Designing an antibody Fv against an HMA domain-containing protein

The target is an HMA (heavy-metal-associated) domain-containing protein from the Pentapetalae, a group of flowering plants; the sequence shown may be just one domain of it. The binding site spans a helical surface and the strands beside it, mixing charged and nonpolar side chains.

Target sequence: MANVVELKVGLHCDECIKKILRAIKKIEDIETYDIDKQLSKVTVTGNVTTEEVIKVIHKVGKQASNWGQQEPSADNCYSYSV

Starting Fv, with heavy (VH) and light (VL) chains: VH: QVQLTESGPGLVAPSQSLSITCTVSGFSLAISLMHWVRQPPGKGLEWLVVIDFDGDTSYNSALKSRLSISKDNSKSQVFLKMNSLQTDDTAMYYCARGHPMDYWGQGTTLTVSS VL: DIELTQSPATLSVTPGDSVSLSCRASQSVGKLMHWYQQKSHESPRLLIKYASMRESGIPSRFSGSGSGTDFTLSINSVETEDFGMYFCQQSKGFPYTFGGGTKLEIK

A model of the two together, with the target as the first chain:
């Protein structure tokens, strides 16, 4: 079952970004991946979970959290758990 | 600001080769995924090829024997070559970024005519 | 190759009408279906990604649904700037493919 995983990751230089991309590219069951440096956003699709992708990013020395953490909602229960 | 701009020869004779360039700005090509897509006049879109951040490529198998993609990260340029052109290769050629393709160039027209 | 069949080929509508455009895949693509708008003399513009996620800057009258083989793009209350071509595109397998398009035109 394919999931769409969106993460916030500090994306400061191309060499750090390339390390993240290489690590993601090695995940079994990845279908697609994409990165937006300006948004500090990593998107991964495939038979993967948010936890699995975060773990891979941690292994290269970077922190990642669920993308939705920055979307405020005073009127609704809005949760992207990390 | 993200921009992609294609440039190419415009008119080419049959059996010759196409070389077109996509010049990008506002983002780093070195961390990006880039596609070529074409559209014959009045018709739909046909995906041609992708090159990833690391230089790995995937080609449309129907055209693979005639296509080559490369890039130069330092010049912010992506190149498409196509050999053995025929009249049915007449199309608008676009470069595009990402999965899915969130930014597209304006396209460059190729006409293959004798 | 994964074939995408769009229907109808042409929709003739009056501004204010609500419409649905269909895209059917020859095999499952999961949620890896995307929708583009192409106005006359312009490049394609991404509207909906991953079946249902609206791209930043796209008006809320556009929405997408479906998974597997059947996908729908809905436009609630069509505006005059919405006329043009609409294409679906799958990214499940190589080669990536596009549907043949639906033309949305003024009645």
């Amino acid at each position: 079952m394919a999931n769409v995983v969106e993460l916030k990751v500090g994306l400061h230089c191309d060499e750090c970004i390339k390390k993240i991309l290489r690590a993601i590219k090695k995940i079994e069951d990845i279908e697609t991946y994409d990165i937006d440096k300006q948004l500090s956003k990593v998107t991964v699709t495939g038979n993967v979970t948010t936890e699995e992708v975060i773990k891979v990013i941690h292994k290269v020395g970077k922190q990642a959290s669920n993308w939705g953490q920055q979307e405020p909602s005073a009127d609704n229960c809005y949760s992207y758990s990390v | 600001q993200v921009q992609l701009t294609e440039s190419g020869p415009g008119l080419v004779a049959p059996s010759q080769s196409l070389s077109i360039t996509c010049t990008v700005s506002g983002f780093s090509l070195a961390i990006s995924l880039m596609h070529w897509v074409r559209q014959p006049p009045g018709k739909g879109l046909e995906w041609l090829v992708v090159i990833d951040f690391d230089g790995d490529t995937s080609y449309n198998s129907a055209l693979k024997s005639r296509l080559s993609i490369s890039k130069d990260n330092s010049k912010s340029q992506v190149f498409l070559k196509m050999n053995s052109l025929q009249t049915d290769d007449t199309a608008m050629y676009y470069c595009a970024r990402g999965h899915p393709m969130d930014y597209w160039g304006q396209g460059t027209t190729l006409t293959v005519s004798s | 190759d994964i074939e995408l069949t769009q229907s109808p080929a042409t929709l003739s509508v009056t501004p204010g009408d609500s419409v649905s455009l269909s895209c059917r895949a020859s095999q499952s693509v999961g949620k890896l279906m995307h929708w583009y708008q192409q106005k006359s003399h312009e490049s394609p513009r991404l509207l909906i990604k991953y079946a249902s996620m609206r791209e930043s800057g796209i008006p809320s009258r556009f929405s997408g649904s479906g998974s597997g083989t059947d996908f729908t793009l809905s436009i609630n209350s069509v505006e005059t700037e919405d006329f043009g071509m609409y294409f679906c595109q799958q990214s499940k397998g190589f080669p990536y493919t596009f549907g043949g398009g639906t033309k949305l035109e003024i009645k």

Residues are numbered sequentially along each chain, and antibody residues are labeled heavy or light. Every structure and binding effect described here is computed, and none is measured. Each step alters the best design so far, called the incumbent, and is judged against it.

Step 1. The first changes are heavy D52S/light Y50G/light Y96K. Heavy D52 forms a salt bridge with target K25 and a hydrogen bond to target Y33. Light Y50 lies across target V4, T43 and T45, while light Y96 grazes target T32. The combination is computed to be strongly unfavorable, and the starting design stays. The variant cannot be placed reliably on the target. Losing both a charge pair and a broad aromatic surface is a plausible cause, but the changes cannot be judged separately.

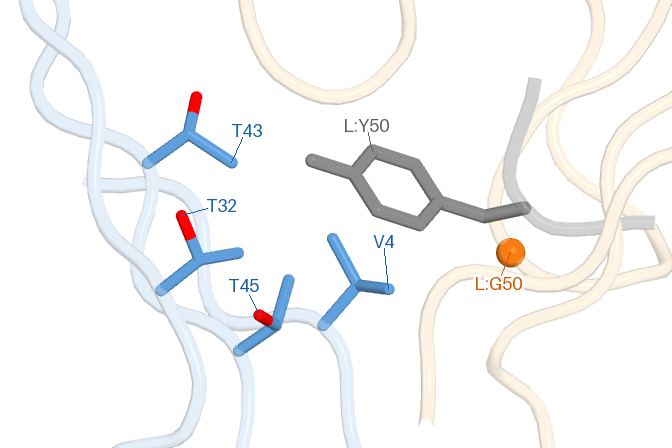
Light Y50G is shown with target V4, T32, T43 and T45; in all close-ups the old side chain is gray, the new one orange and the target's residues blue. In every panel, a dashed line is a polar contact in that particular model; only those that persist from model to model count as bonds in the text.

Step 2. Heavy F53P replaces a CDR-H2 ring that rests against target L21, R22, K25 and Y33. This change is computed to be unfavorable and is dropped. Proline keeps only the contact with L21, and the Fv shifts: the light chain gains contacts, but heavy S28 lets go of target D14 and heavy H99 of target T32 and D34. Proline is probably too small to cover this patch, and may also constrain the loop.

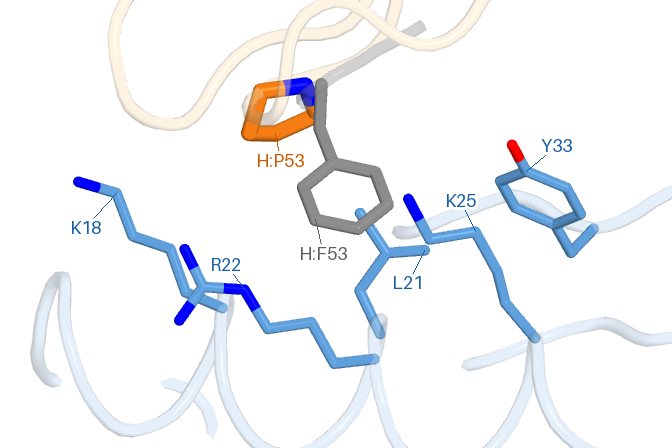
Heavy F53P is shown with target K18, L21, R22, K25 and Y33.

Step 3. Heavy A30S adds a hydroxyl to a CDR-H1 residue that just brushes target D14 and K18. The computed effect is neutral, so alanine stays. Serine makes the same faint contacts, suggesting that either small residue suits this edge of the interface.

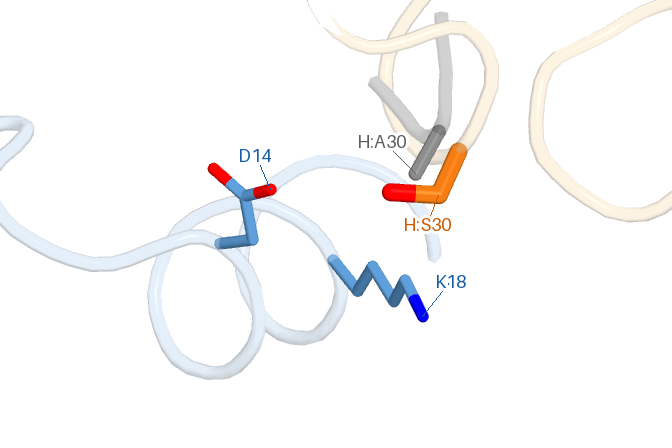
Heavy A30S is shown with target D14 and K18.

Step 4. Heavy D52Y exchanges the CDR-H2 aspartate that bonds to target K25 and Y33 for an aromatic residue. On its own, it is computed to be highly unfavorable, and the incumbent stands. No dependable bound structure emerges. Tyrosine cannot supply a negative charge opposite the lysine, which likely matters, and its ring may crowd the site.

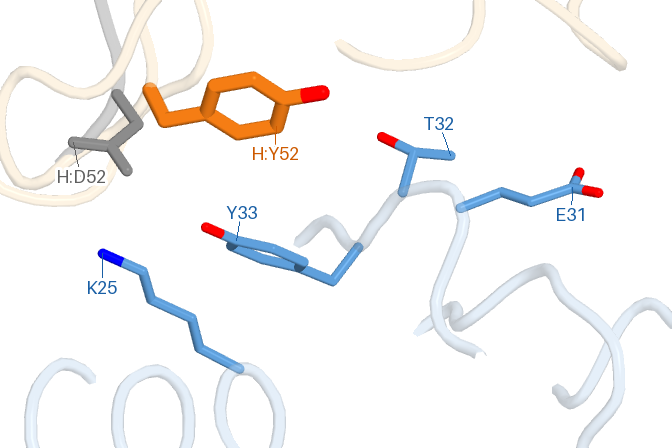
Heavy D52Y is shown with target K25, E31, T32 and Y33.

Step 5. Heavy I31V/heavy D52G/light Y96Q are made together. Heavy I31 nestles against target D14, I17 and K37, heavy D52 holds target K25 and Y33, and light Y96 skims target T32. The set is computed to be very unfavorable and is discarded. Its binding position is uncertain. As in steps 1 and 4, the carboxylate at heavy 52 is gone, a likely common cause, although the other changes may contribute.

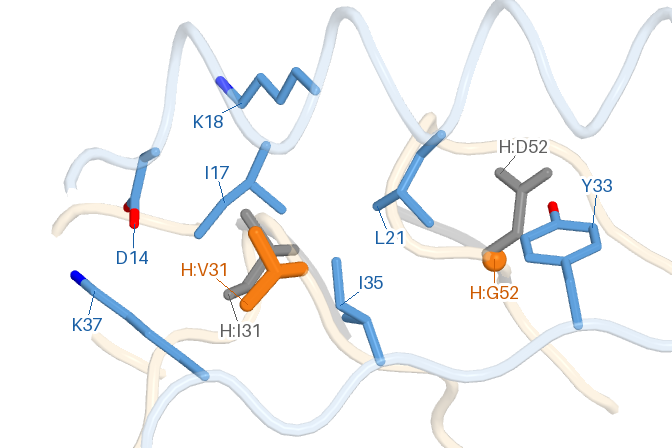
Heavy I31V/heavy D52G are shown with target D14, I17, K18, L21, Y33, I35 and K37, with the variant laid onto the earlier design's pose.

Step 6. Light L32I moves the branch point of a CDR-L1 side chain that touches target T45. It is computed to make little difference, and leucine is retained. Isoleucine meets T45 as well, so the exact branching seems unimportant.

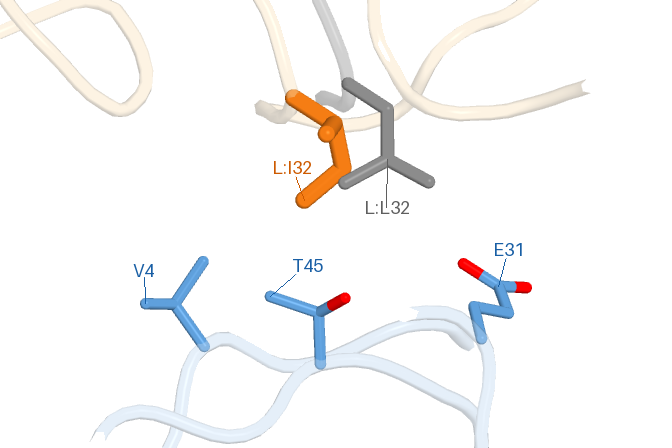
Light L32I is shown with target V4, E31 and T45.

Step 7. Heavy D54Y alters a CDR-H2 aspartate that has only slight contact with target K25. The result is computed to be strongly unfavorable, leaving the incumbent in place. The variant has no trustworthy docked position, and so faint an original contact does not explain the size of the effect. The aspartate may add useful negative charge near K25 or help shape the loop.

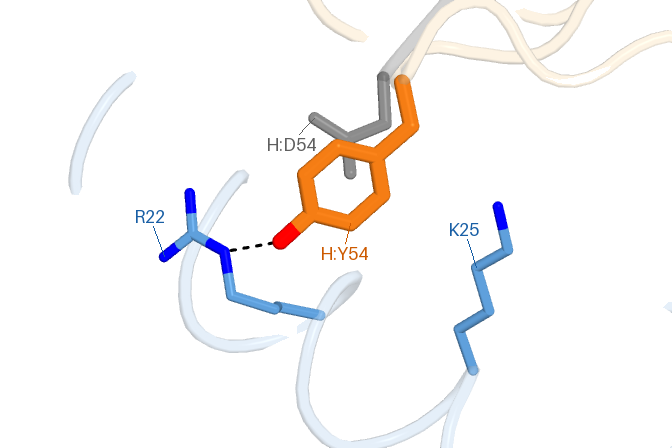
Heavy D54Y is shown with target R22 and K25.

Step 8. Light L32M puts an unbranched, flexible side chain in place of the leucine against target T45. The exchange is computed to be essentially neutral and is not kept. Methionine preserves the contact, as isoleucine does, so nonpolar residues of about this size appear interchangeable here.

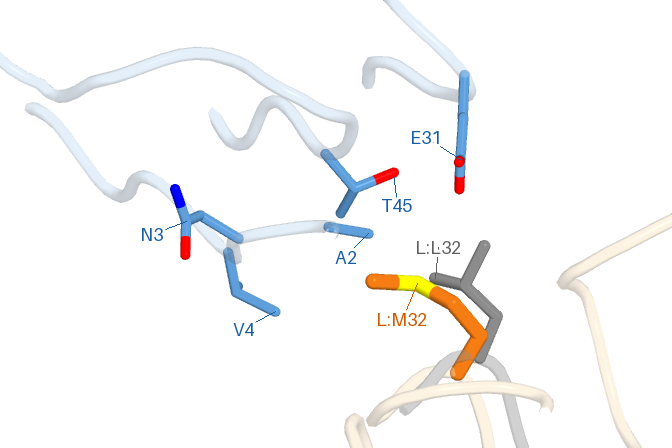
Light L32M is shown with target A2, N3, V4, E31 and T45.

Step 9. Next come heavy S32Y/heavy L33M/light M53R. Heavy S32 has no persistent contact with the target, heavy L33 grazes target Y33, and light M53 leans on target E6. Together they are computed to be favorable, and the variant becomes the incumbent. Heavy Y32 now lies against target I35 and hydrogen-bonds to the backbone of target K37, while light R53 forms a salt bridge with E6. Heavy M33 still only brushes target Y33. Elsewhere, heavy I31 gains contact with target I35 and heavy F53 loses contact with target K25. Covering a hydrophobic residue and pairing an acidic one could both help, but no single change can take the credit.

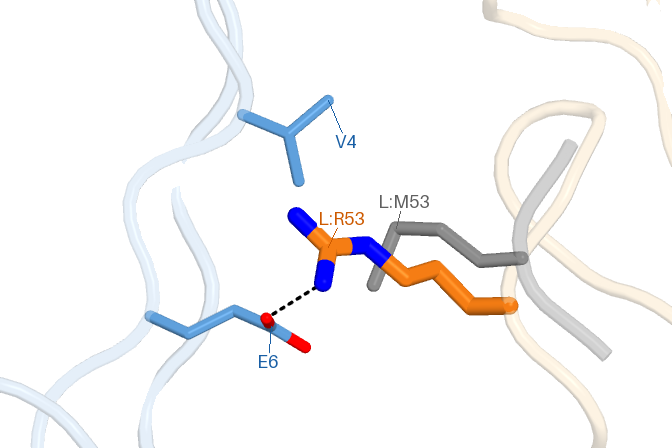
Light M53R is shown with target V4 and E6.

Step 10. Heavy F53Y adds a hydroxyl to the ring that now touches target L21, R22 and Y33. The addition is computed to be unfavorable, so phenylalanine remains. Tyrosine keeps L21 and Y33 and hydrogen-bonds to the backbone of R22, but heavy Y32 loses its bond to the backbone of target K37. Accommodating the hydroxyl may disturb the fit; with step 2, this suggests that the patch prefers a large, wholly nonpolar ring.

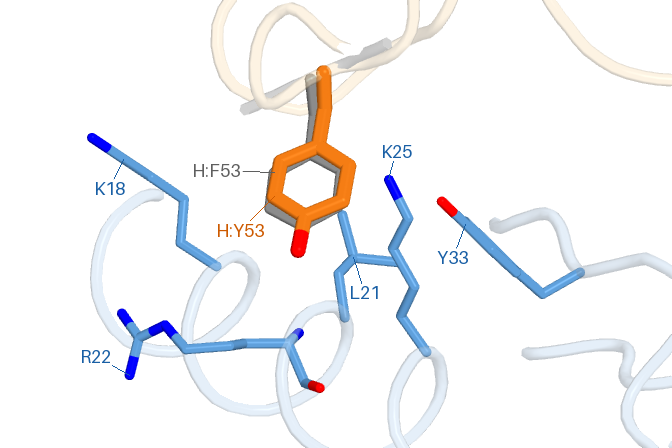
Heavy F53Y is shown with target K18, L21, R22, K25 and Y33.

Step 11. Light L32Y enlarges a residue that, in the incumbent, contacts target E31, T32 and T45. This is computed to be highly unfavorable and is rejected. Tyrosine trades T32 for target A2 and adds hydrogen bonds to E31 and the backbone of target G46, while light R53 sits closer against target E6. These contacts do not account for the outcome. Since isoleucine and methionine are tolerated, the rigid ring may be too bulky to fit without strain.

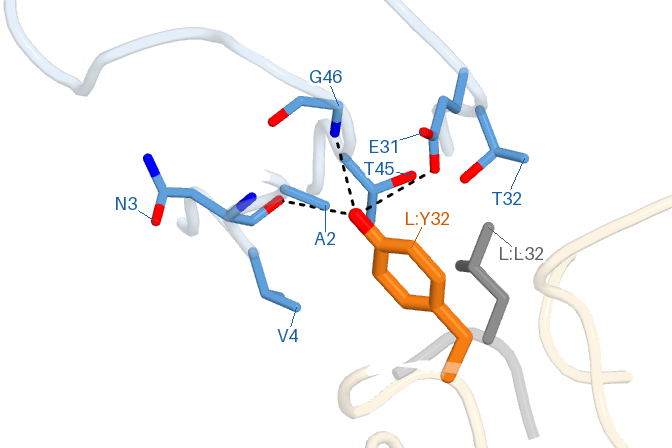
Light L32Y is shown with target A2, N3, V4, E31, T32, T45 and G46.

Step 12. Heavy H99N replaces a CDR-H3 histidine resting on target T32. The change is computed to be favorable and is carried forward. Asparagine gives up that contact but makes a backbone hydrogen bond to target D34, a bond present in the starting design and missing from the one it replaces. The smaller side chain may let the loop settle against the strand, though histidine can make this bond too, so the bond alone is an incomplete explanation.

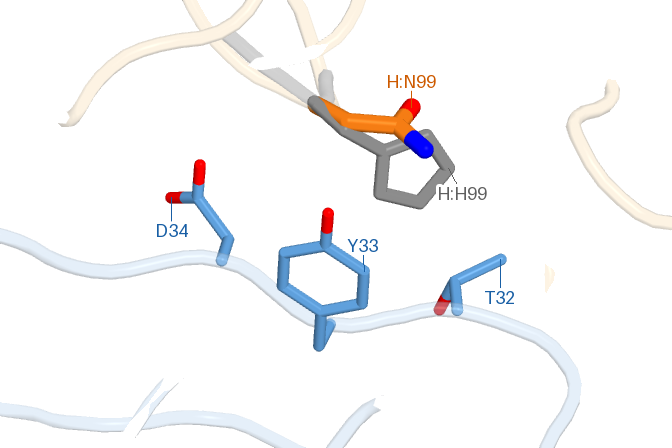
Heavy H99N is shown with target T32, Y33 and D34.

Step 13. Light S91F places a ring in CDR-L3, where serine lightly touches target T32. Its effect is computed to be unfavorable, and serine stays. Phenylalanine presses against T32 and heavy D52 draws closer to target Y33, but the hydrogen bonds from heavy Y32 to target K37 and from heavy N99 to target D34 both disappear. The added bulk probably nudges the heavy chain out of alignment.

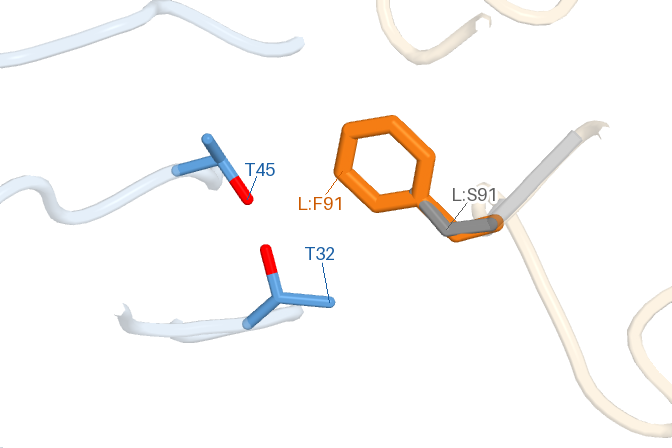
Light S91F is shown with target T32 and T45.

Step 14. Heavy D52E lengthens by one methylene the acidic side chain bonded to target K25 and Y33. The longer residue is computed to be favorable, giving a new incumbent. Glutamate keeps the salt bridge and hydrogen bond and also lies against Y33. Unlike serine, tyrosine and glycine, it preserves the charge, and its extra reach likely improves the fit.

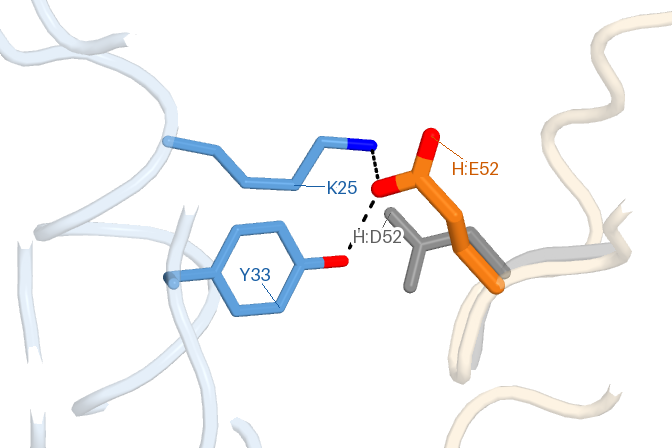
Heavy D52E is shown with target K25 and Y33.

Step 15. Heavy M33L/heavy N99H/light R53M restore the starting residues at these positions. By now heavy M33 rests against target Y33, heavy N99 has its backbone bond to target D34, and light R53 touches target V4 and forms a salt bridge with target E6. The reversal is computed to be unfavorable, and the incumbent holds. Leucine only grazes Y33, methionine touches E6 without a charge pair and loses V4, and heavy F53 slips off target K25. Histidine keeps the backbone bond and contacts target T32 and D34. The lost salt bridge and looser packing probably contribute, but the individual effects are unresolved.

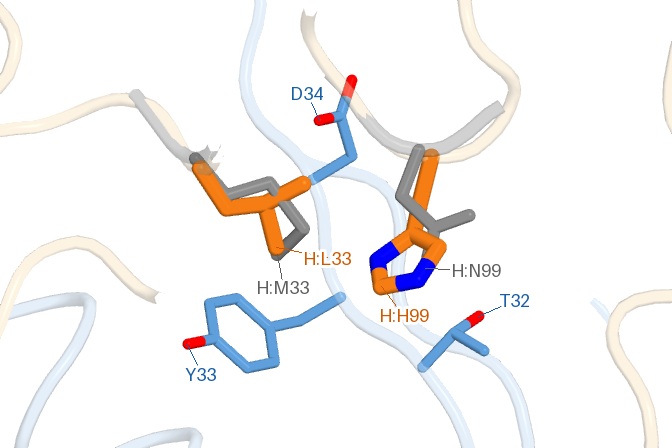
Heavy N99H/heavy M33L are shown with target T32, Y33 and D34.

The best design is the one from step 14, carrying heavy S32Y/L33M/D52E/H99N and light M53R. It is computed to be far more favorable than the start, with a confidently predicted interface.

Final sequence: VH: QVQLTESGPGLVAPSQSLSITCTVSGFSLAIYMMHWVRQPPGKGLEWLVVIEFDGDTSYNSALKSRLSISKDNSKSQVFLKMNSLQTDDTAMYYCARGNPMDYWGQGTTLTVSS VL: DIELTQSPATLSVTPGDSVSLSCRASQSVGKLMHWYQQKSHESPRLLIKYASRRESGIPSRFSGSGSGTDFTLSINSVETEDFGMYFCQQSKGFPYTFGGGTKLEIK

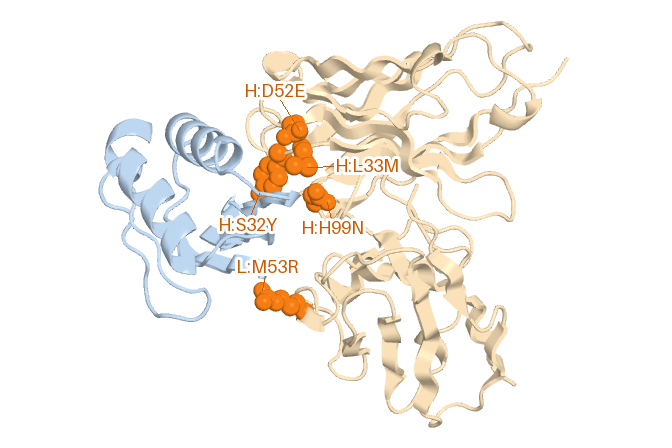
The final complex is shown with the target in pale blue, the binder in pale orange and the side chains that differ from the start as orange spheres.

The predictions favor an acidic CDR-H2 facing target K25. Glutamate does best of the residues tried at heavy 52, where it also engages target Y33, and heavy D54 and D56 join it in pairing with the lysine. Beside them, phenylalanine at heavy 53 covers target L21 and its neighbors. Along the strands, the predictions favor asparagine at heavy 99 by target D34 and a medium-sized nonpolar residue at light 32 by target T45.

Heavy Y32 at target I35 and K37, heavy M33 at target Y33 and light R53 at target E6 are favored as a group. Heavy S28 and I31 near target D14, light Y50 over target V4, T43 and T45, and light K92 paired with target E31 complete the modeled interface, though none is tested alone. Like charges remain between heavy D102 and target D36 and between light K49 and target K41, at unknown cost.

The predictions argue against removing the charge at heavy 52, against proline or tyrosine at heavy 53, and against large rings at heavy 54, light 32 and light 91, even where those rings add contacts.